# Antibody substitutions against an S1 motif domain protein

The target is an S1 motif domain-containing protein from Actinomycetes.

Target sequence: MQQVGQIVRGRVTKLVPFGAFVRIEDRRDGFEGLVHNTELAAGQVDKPEDIVQVGDDLRVKIIDVDPKRRRITLSRKQAIAAG

Starting antibody Fv, numbered sequentially along each chain: VH: QVQLQQPGTELVKPGASVKLSCKASGYTFTRSGMHWVKQRPGQGLEWIGHIVPLLDTVNYNEKFKRMATLTVDKSSSTAYMQLSSLTSEDSAVYYCARASGLFFMELDYWGQGTSVTVSS VL: EIQMTQTTSSLSASLGDRVTISCRASQDIDDFLNWYQQKPDGTVKLLIYYASKLESGVPSRFSGSGSGTDYSLTISNLEQEDIATYFCQQAYGSTSTFGGGTKLEIK

This is the structural model for those sequences.
């Protein structure tokens, strides 16, 4: 299980108006990862297409894990800030 | 045992402001978004906006952006919504509701609502 | 913004009936649709999320279906406690909107 605070790699699988869904490298347990628009980059992000596209590899930080709904919340902005 | 406590009623004069509170307990306050919903008497639900306490991010329905301000006090696990320049159209029940995560919008626990009356 | 339409504003049915409440989105919302029950005392509960997933603790006589722009909530074997107003909510856009609600009454 990936832990909150870890920086991992993932690939963008789908874009929706509020962000990008990302599959985490080496994760096969059916969890969905989301990078919300506010976590894609510093500054204002109006739509995810301005920052990423389907198929992109991203470094992202795990900021929340919801085991019950099988969801992970990710931040690209915070992964960049960490270095 | 998630609970969202809201005051039952508020009376305000036209043109004034009110700050509504929503005190949360029974979960990690910073890891769920807090949403606000308006319901006028006999009418449906209107989504006002949400705040994500962990990240201090806010997002508003454009209809409410000029009059509503969402804040939190993390130390008391309390969310606030300030409504400004009130008119009789703003008389309604205002709910706070917890989301199932930081950014997903399944509102799985709701407060009982605060009835705001704008008297003219 | 994404408009949500519940064309039936009120509905009467008998105990034991199967009832279907419809909700239409102004665009494809990719199953990001939730259903809520509001009791006459104002209490609101989440019933269904992501179009068809049953929330924990909700009776299995509630089910959700649909895709794209057209979604439905079905209540099988209607019970007295199901007297309520039912709202759909889109959670696809950067902001959310609710349908106008469908008030369910028992004959």
């Amino acid at each position: 299980m990936q832990q909150v605070g870890q920086i991992v790699r993932g690939r963008v699988t789908k874009l929706v108006p509020f962000g990008a869904f990302v599959r985490i490298e080496d994760r096969r347990d059916g969890f969905e990862g989301l990078v919300h628009n506010t976590e894609l980059a510093a500054g204002q992000v109006d739509k995810p297409e301005d920052i990423v596209q389907v198929g992109d590899d991203l470094r992202v930080k795990i900021i929340d894990v919801d085991p019950k709904r099988r969801r992970i919340t990710l931040s690209r902005k915070q992964a960049i800030a960490a270095g | 045992q998630v609970q969202l406590q809201q005051p039952g009623t508020e009376l305000v004069k036209p043109g004034a402001s009110v700050k509504l509170s929503c005190k949360a307990s029974g979960y990690t306050f910073t890891r769920s978004g807090m949403h606000w919903v308006k319901q006028r008497p006999g009418q449906g639900l209107e989504w006002i906006g949400h705040i994500v306490p962990l990240l201090d991010t806010v997002n508003y329905n454009e209809k409410f952006k000029r009059m509503a301000t969402l804040t939190v006090d993390k130390s008391s696990s309390t969310a606030y919504m300030q409504l400004s320049s009130l008119t009789s159209e703003d008389s309604a029940v205002y709910y706070c509701a917890r989301a199932s995560g930081l950014f997903f919008m399944e509102l799985d626990y709701w407060g009982q609502g605060t009835s705001v009356t704008v008297s003219s | 913004e994404i408009q949500m339409t519940q064309t039936t504003s009120s509905l009467s049915a008998s105990l034991g009936d199967r009832v279907t409440i419809s909700c239409r989105a102004s665009q494809d919302i990719d199953d990001f649709l939730n259903w809520y029950q509001q009791k006459p005392d104002g209490t609101v509960k989440l019933l269904i999320y992501y179009a068809s997933k049953l929330e924990s603790g909700v009776p299995s006589r509630f089910s959700g279906s649909g895709s794209g722009t057209d979604y439905s909530l079905t209540i099988s074997n209607l019970e007295q406690e199901d007297i309520a107003t039912y709202f759909c909510q889109q959670a696809y856009g950067s902001t959310s909107t609710f349908g106008g609600g469908t008030k369910l009454e028992i004959k």

All structures and binding changes here are computational predictions, not experimental observations.

## VL and the target surface around Pro17

The first mutant, VL S56F/Y92I, ranks far lower than the starting design. Phe56 in CDR-L2 packs against target Lys68, which serine only grazed, while Ile92 in CDR-L3 keeps target Pro17 but trades Val16 for Phe18. VH Arg31 also loses its salt bridge to target Asp64, and VH Phe104 leaves target Phe21. Neither substitution can be blamed alone.

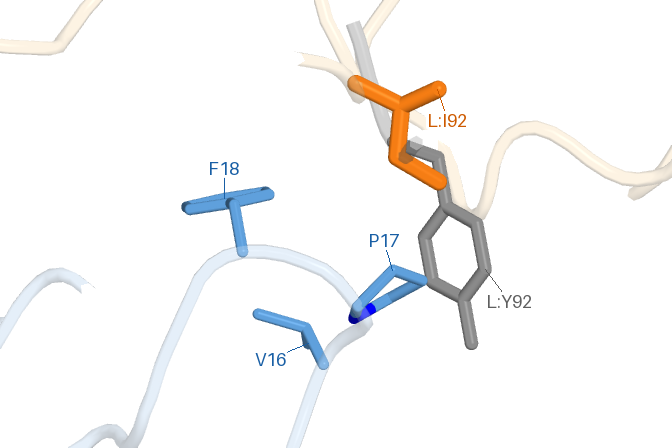
VL Y92I beside target Val16, Pro17 and Phe18, with the old side chain gray, the new one orange and target residues blue. These views use one predicted model apiece and draw its polar contacts as dashes; only those that persist from model to model count as bonds in the text.

VL F32A is predicted to impair binding. Phe32 in CDR-L1 lies against target Phe18 and Phe21, whereas alanine makes no lasting contact, and VH Phe104 again leaves Phe21. A methyl group is probably too small to cover this aromatic patch.

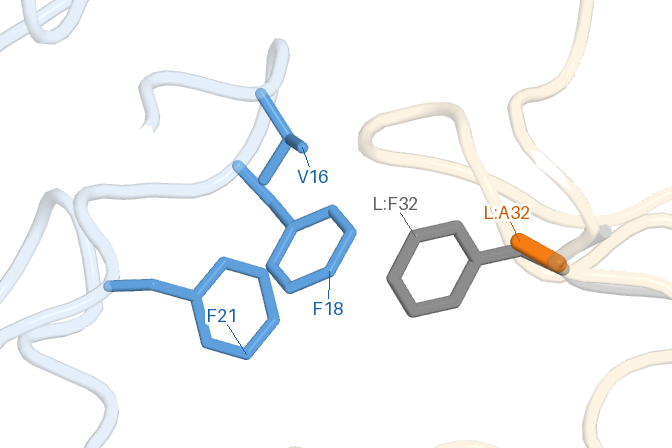
VL F32A with target Val16, Phe18 and Phe21.

With VL Y92D, the modelled interface deteriorates. Aspartate still touches target Pro17 but gives up Val16, and VH Phe104 loses target Phe21. Both replacements for Tyr92 lose Val16, suggesting that the broad ring covers this nonpolar surface better than a shorter side chain.

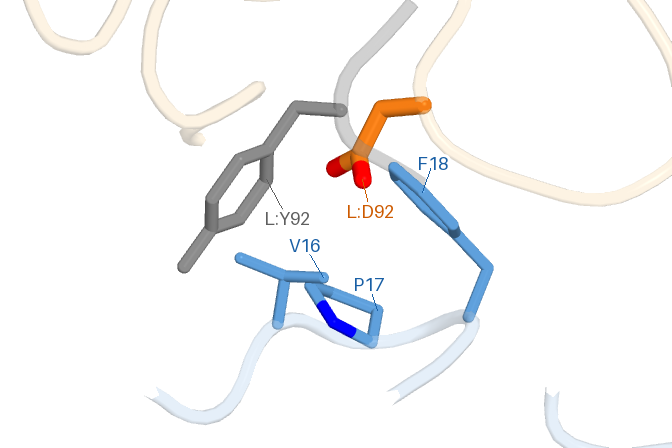
VL Y92D with target Val16, Pro17 and Phe18.

VL S94I ranks higher and becomes the running best. Serine at this CDR-L3 position only brushes target Pro17, while isoleucine packs against it. The larger side chain plausibly buries more of the proline's nonpolar ring.

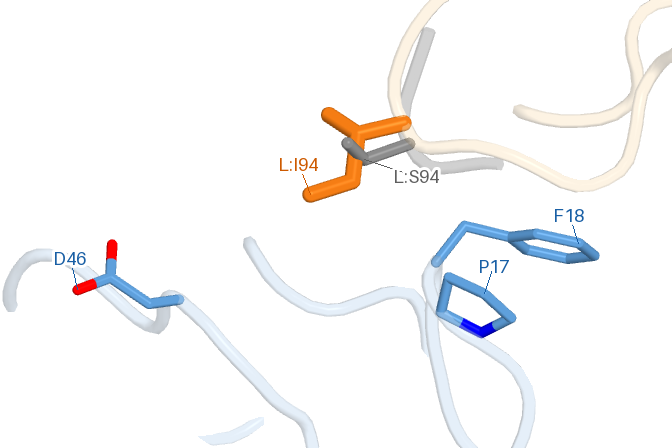
VL S94I with target Pro17, Phe18 and Asp46.

## CDR-H2 near target His36

Adding VH T57Y is predicted to improve binding, and it is carried forward. Threonine has no stable target contact, but tyrosine reaches His36 and the helical Thr38. VL Phe32 also gains target Val16, while VH Leu55 loses target Glu39. The added packing may contribute, though the neighbouring contacts shift too.

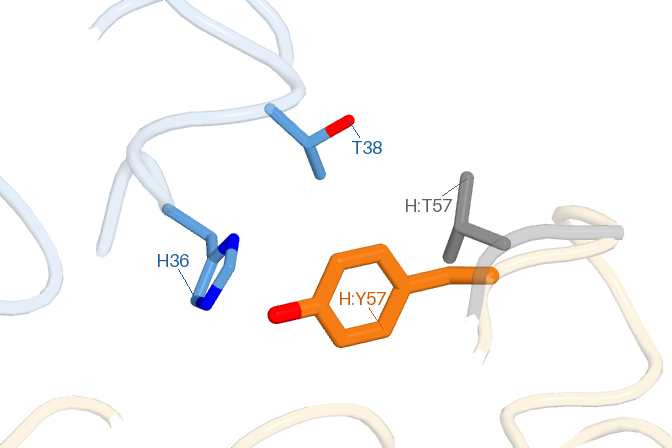
VH T57Y with target His36 and Thr38.

## CDR-H3 and the target surface from Ile63 to Thr73

The modelled interface improves with VH F104D/VL I94T, which becomes the running best. Phe104 packed on target Phe21, Leu34 and Arg71. Aspartate keeps only the Arg71 packing and adds a salt bridge to it, despite sitting near the like-charged target Asp66. VL Thr94 touches target Pro17 and Phe18, where isoleucine had settled on Phe18 alone.

Nearby, VH Ser100 and the backbone of VH Gly101 gain hydrogen bonds to Asp66. In exchange, Ser100 leaves target Arg69, VH Phe103 leaves target Glu39, and VH Arg98 approaches the like-charged target Lys68. The new polar contacts may outweigh these costs, but the two substitutions share the credit.

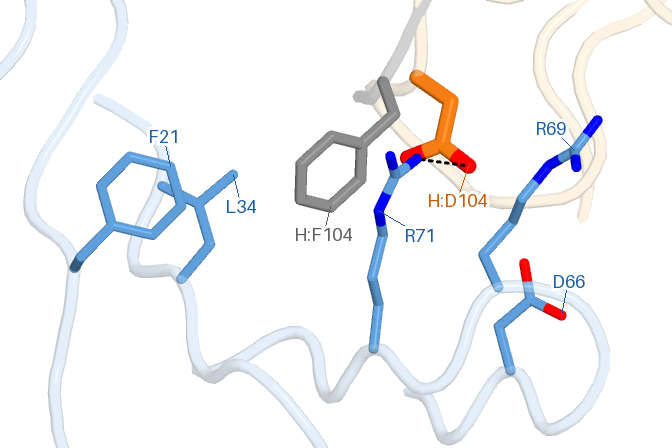
VH F104D with target Phe21, Leu34, Asp66, Arg69 and Arg71.

VH S100W ranks lower than the running best. Tryptophan packs on target Val65 and Asp66, but replaces serine's hydrogen bond to Asp66. The VH Gly101 hydrogen bond and the salt bridge from VH Asp108 to target Lys68 also go. A bulky ring seems a poor exchange for polar contacts on this charged surface.

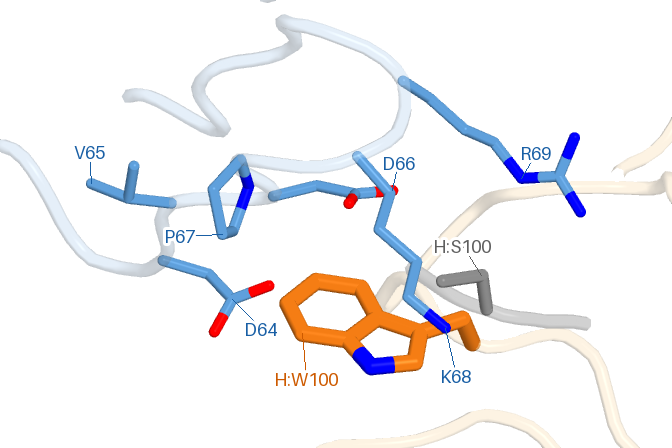
VH S100W with target residues Asp64 through Arg69.

VH L102P leaves the ranking about the same and is not kept. Proline retains leucine's packing on target Asp64 and Thr73 but loses Ile63. Possible compensation comes from VH Arg31, which hydrogen-bonds to the target Val65 backbone, and VH Glu106, which gains a salt bridge to target Arg69.

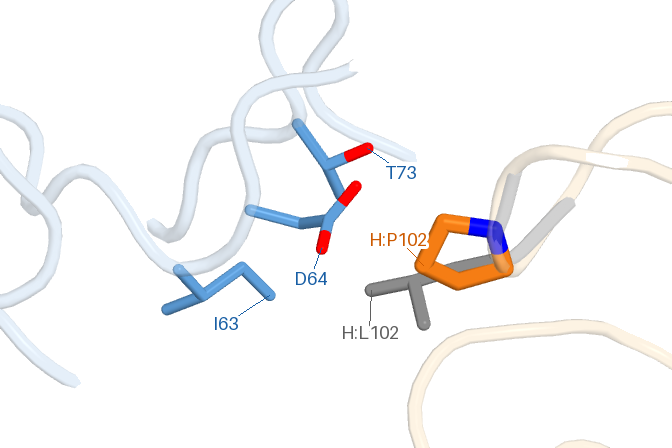
VH L102P with target Ile63, Asp64 and Thr73.

VH D104E/VL G93L is predicted to impair binding. Glutamate keeps the salt bridge to target Arg71 and escapes target Asp66, but no longer packs on Arg71. VL Leu93 packs on target Pro17, which glycine only skimmed. VH Ser100 switches its hydrogen bond from Asp66 to target Arg69, and VH Gly101 loses its bond to Asp66. The longer acid may unsettle the loop, although its effect is not isolated.

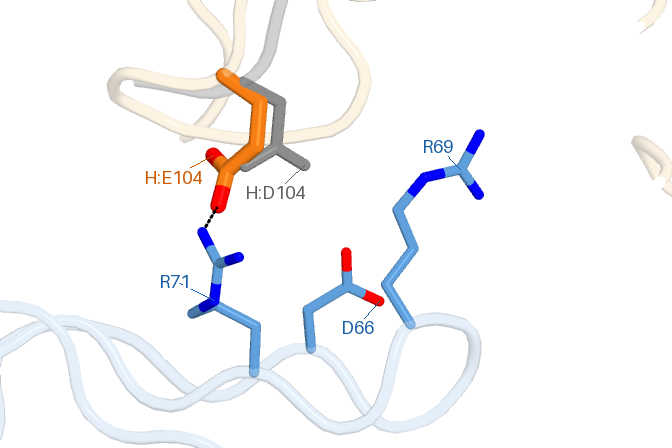
VH D104E with target Asp66, Arg69 and Arg71.

The modelled interface deteriorates sharply with VH F103I/VL D30N. Ile103 keeps target His36 and Thr73 but exchanges Thr38 for Phe18 and Leu34. In CDR-L1, neutral Asn30 cannot keep aspartate's salt bridge to target Lys14. VH Leu55 also loses target Ile63, and VH Ser100 its bond to target Asp66. The missing ring, the missing charge or both could be responsible.

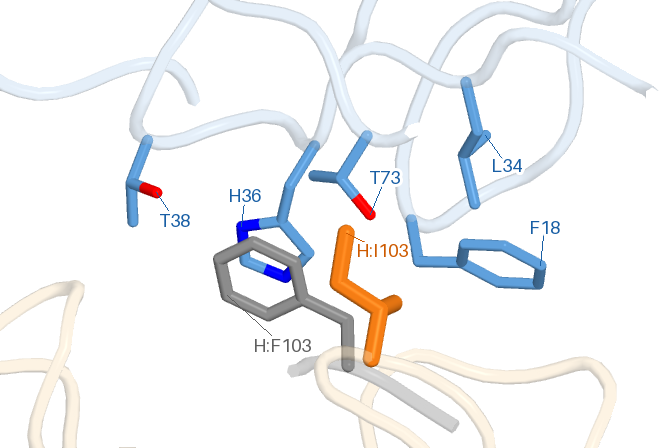
VH F103I with target Phe18, Leu34, His36, Thr38 and Thr73.

## CDR-H2 and the flanking loop positions

VH Y57V ranks about level with the running best, so tyrosine stays. Valine holds target Thr38 but loses His36, while VH Phe103 shifts from Thr38 to target Glu39. Since valine is close to the original threonine in size, ring packing cannot fully explain tyrosine's earlier gain.

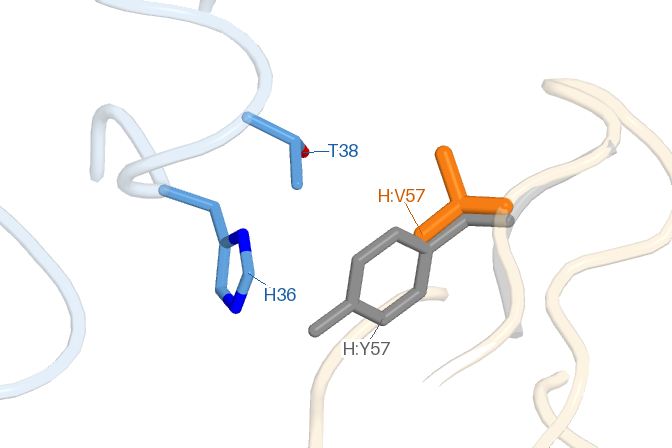
VH Y57V with target His36 and Thr38.

VH L54Y/VL G93I is predicted to leave binding roughly unchanged and is set aside. Tyr54 in CDR-H2, like leucine, only grazes target Ile63. Ile93 packs on target Pro17 more than glycine does, but VL Thr94 loses Pro17 and VL Tyr92 loses target Val16. The added bulk appears to redistribute contact rather than extend it.

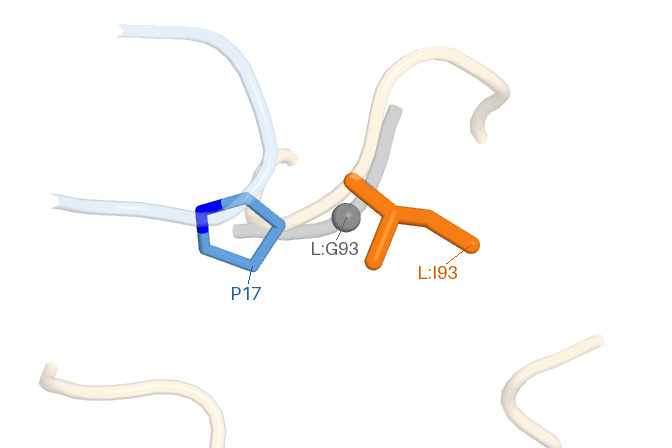
VL G93I with target Pro17.

With VH S100E, the modelled interface holds steady, and serine is retained. Glutamate gives up the hydrogen bond to target Asp66 and brings a like charge near it, but packs on Asp66 and Lys68 and forms a salt bridge with target Arg69. As with tryptophan, the VH Gly101 hydrogen bond and the VH Asp108 bridge to Lys68 disappear. Unlike tryptophan, glutamate offers a charge pair that may offset these losses.

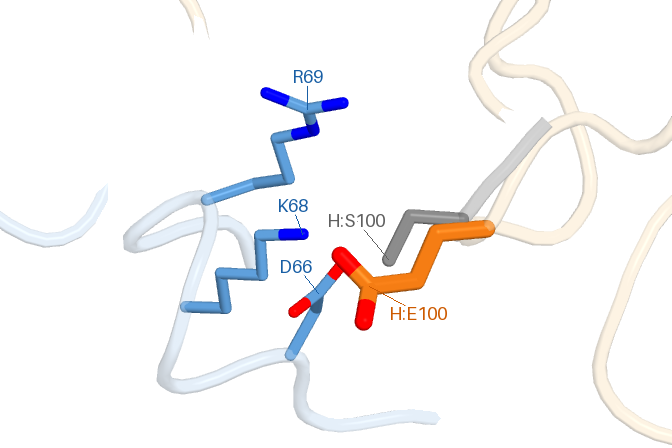
VH S100E with target Asp66, Lys68 and Arg69.

VH V58I makes little difference to the ranking and is not adopted. Neither side chain at this CDR-H2 position makes sustained target contact, so the extra carbon presumably has nothing to bury.

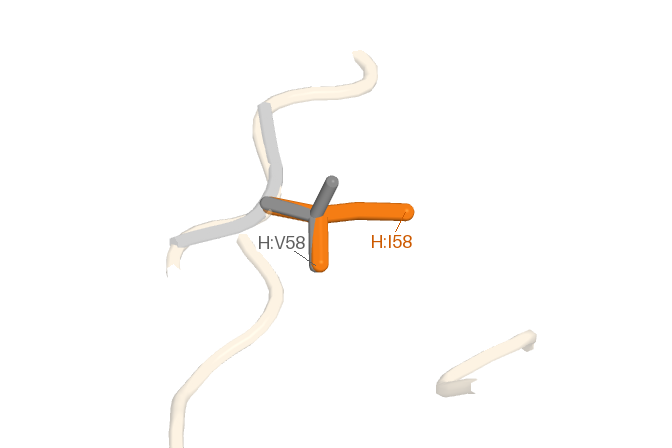
VH V58I, with no target residue close enough to be drawn.

VH Y57K/VL Y50F also ranks about the same, leaving the running best in place. Lys57 loses tyrosine's packing on target His36 and Thr38 and sits near the like-charged target Lys77. In CDR-L2, Phe50 loses Tyr50's marginal contact with target Lys14. VH Arg31 gains a hydrogen bond to the target Val65 backbone, but the contacts do not clearly explain why the losses cost so little.

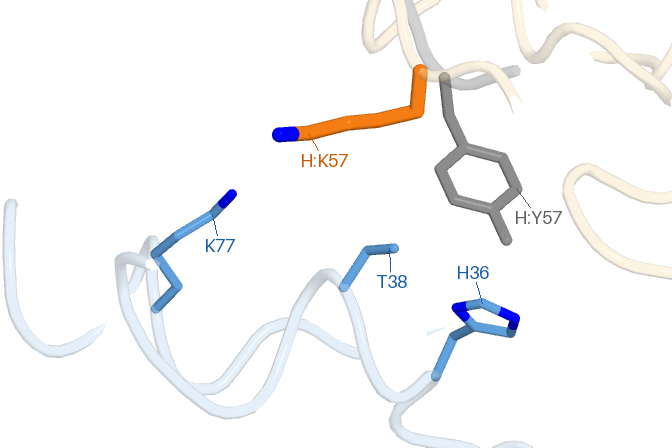
VH Y57K with target His36, Thr38 and Lys77.

## CDR-H3 between target His36 and Arg71

VH F103N/E106W is predicted to impair binding severely. Asn103 keeps target His36 but loses Thr38 and Thr73. Trp106 packs on target Arg69 at the cost of glutamate's salt bridge to Arg71. VH Leu55 leaves target Ile63, and VH Gly101 loses its bond to target Asp66. Both mutants lacking Phe103 fall steeply, which suggests the ring matters, but each also removes a salt bridge elsewhere.

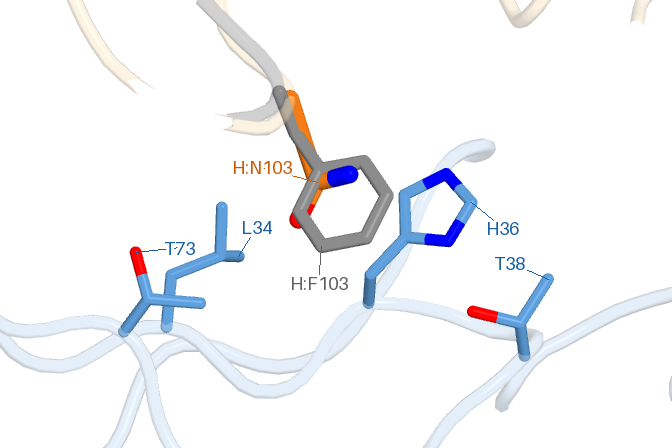
VH F103N with target Leu34, His36, Thr38 and Thr73.

## The assembled interface

The overall best carries VH T57Y/F104D and VL S94T, the last reached by way of isoleucine. It ranks far higher than the starting design, and its interface is predicted with confidence.

Final sequence: VH: QVQLQQPGTELVKPGASVKLSCKASGYTFTRSGMHWVKQRPGQGLEWIGHIVPLLDYVNYNEKFKRMATLTVDKSSSTAYMQLSSLTSEDSAVYYCARASGLFDMELDYWGQGTSVTVSS VL: EIQMTQTTSSLSASLGDRVTISCRASQDIDDFLNWYQQKPDGTVKLLIYYASKLESGVPSRFSGSGSGTDYSLTISNLEQEDIATYFCQQAYGTTSTFGGGTKLEIK

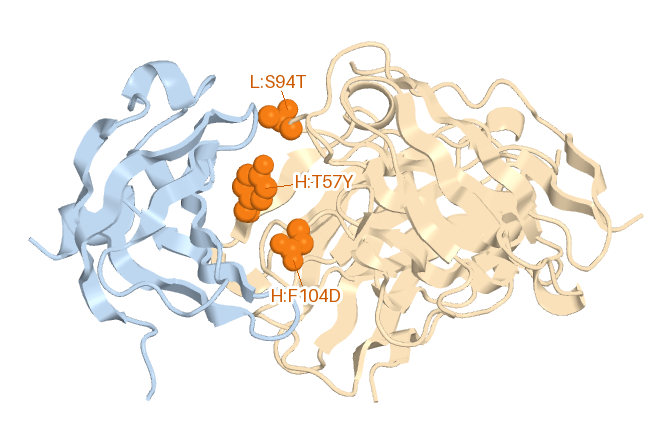
The final complex, with the target pale blue, the binder pale orange and side chains that differ from the start as orange spheres.

## What this target wants from a binder

On the target's nonpolar patch of Val16, Pro17, Phe18 and Phe21, the predictions favor aromatic cover from VL Phe32 and Tyr92, with threonine or isoleucine at VL 94. They also favor keeping VH Phe103 against target His36, Thr38 and Thr73, although its contribution is never tested alone. Beside it, tyrosine ranks above threonine at VH 57, but valine does about as well.

The target's basic residues are met by acids in the best model. VH Asp104 and Glu106 pair with Arg71, VH Asp108 and VL Glu55 with Lys68 and Arg69, and VL Asp30 with Lys14. On the acidic side, VH Arg31 pairs with target Asp64, while VH Ser100 and the Gly101 backbone hydrogen-bond to target Asp66. Glutamate is also tolerated at VH 100.

The predictions argue against shrinking the VL aromatics or placing tryptophan at VH 100 and, with less certainty, against removing the acids at VL 30 and VH 106 or lengthening VH Asp104. Extra bulk at VH 54, VH 58 or VL 93 brings no predicted gain in the mutants tried.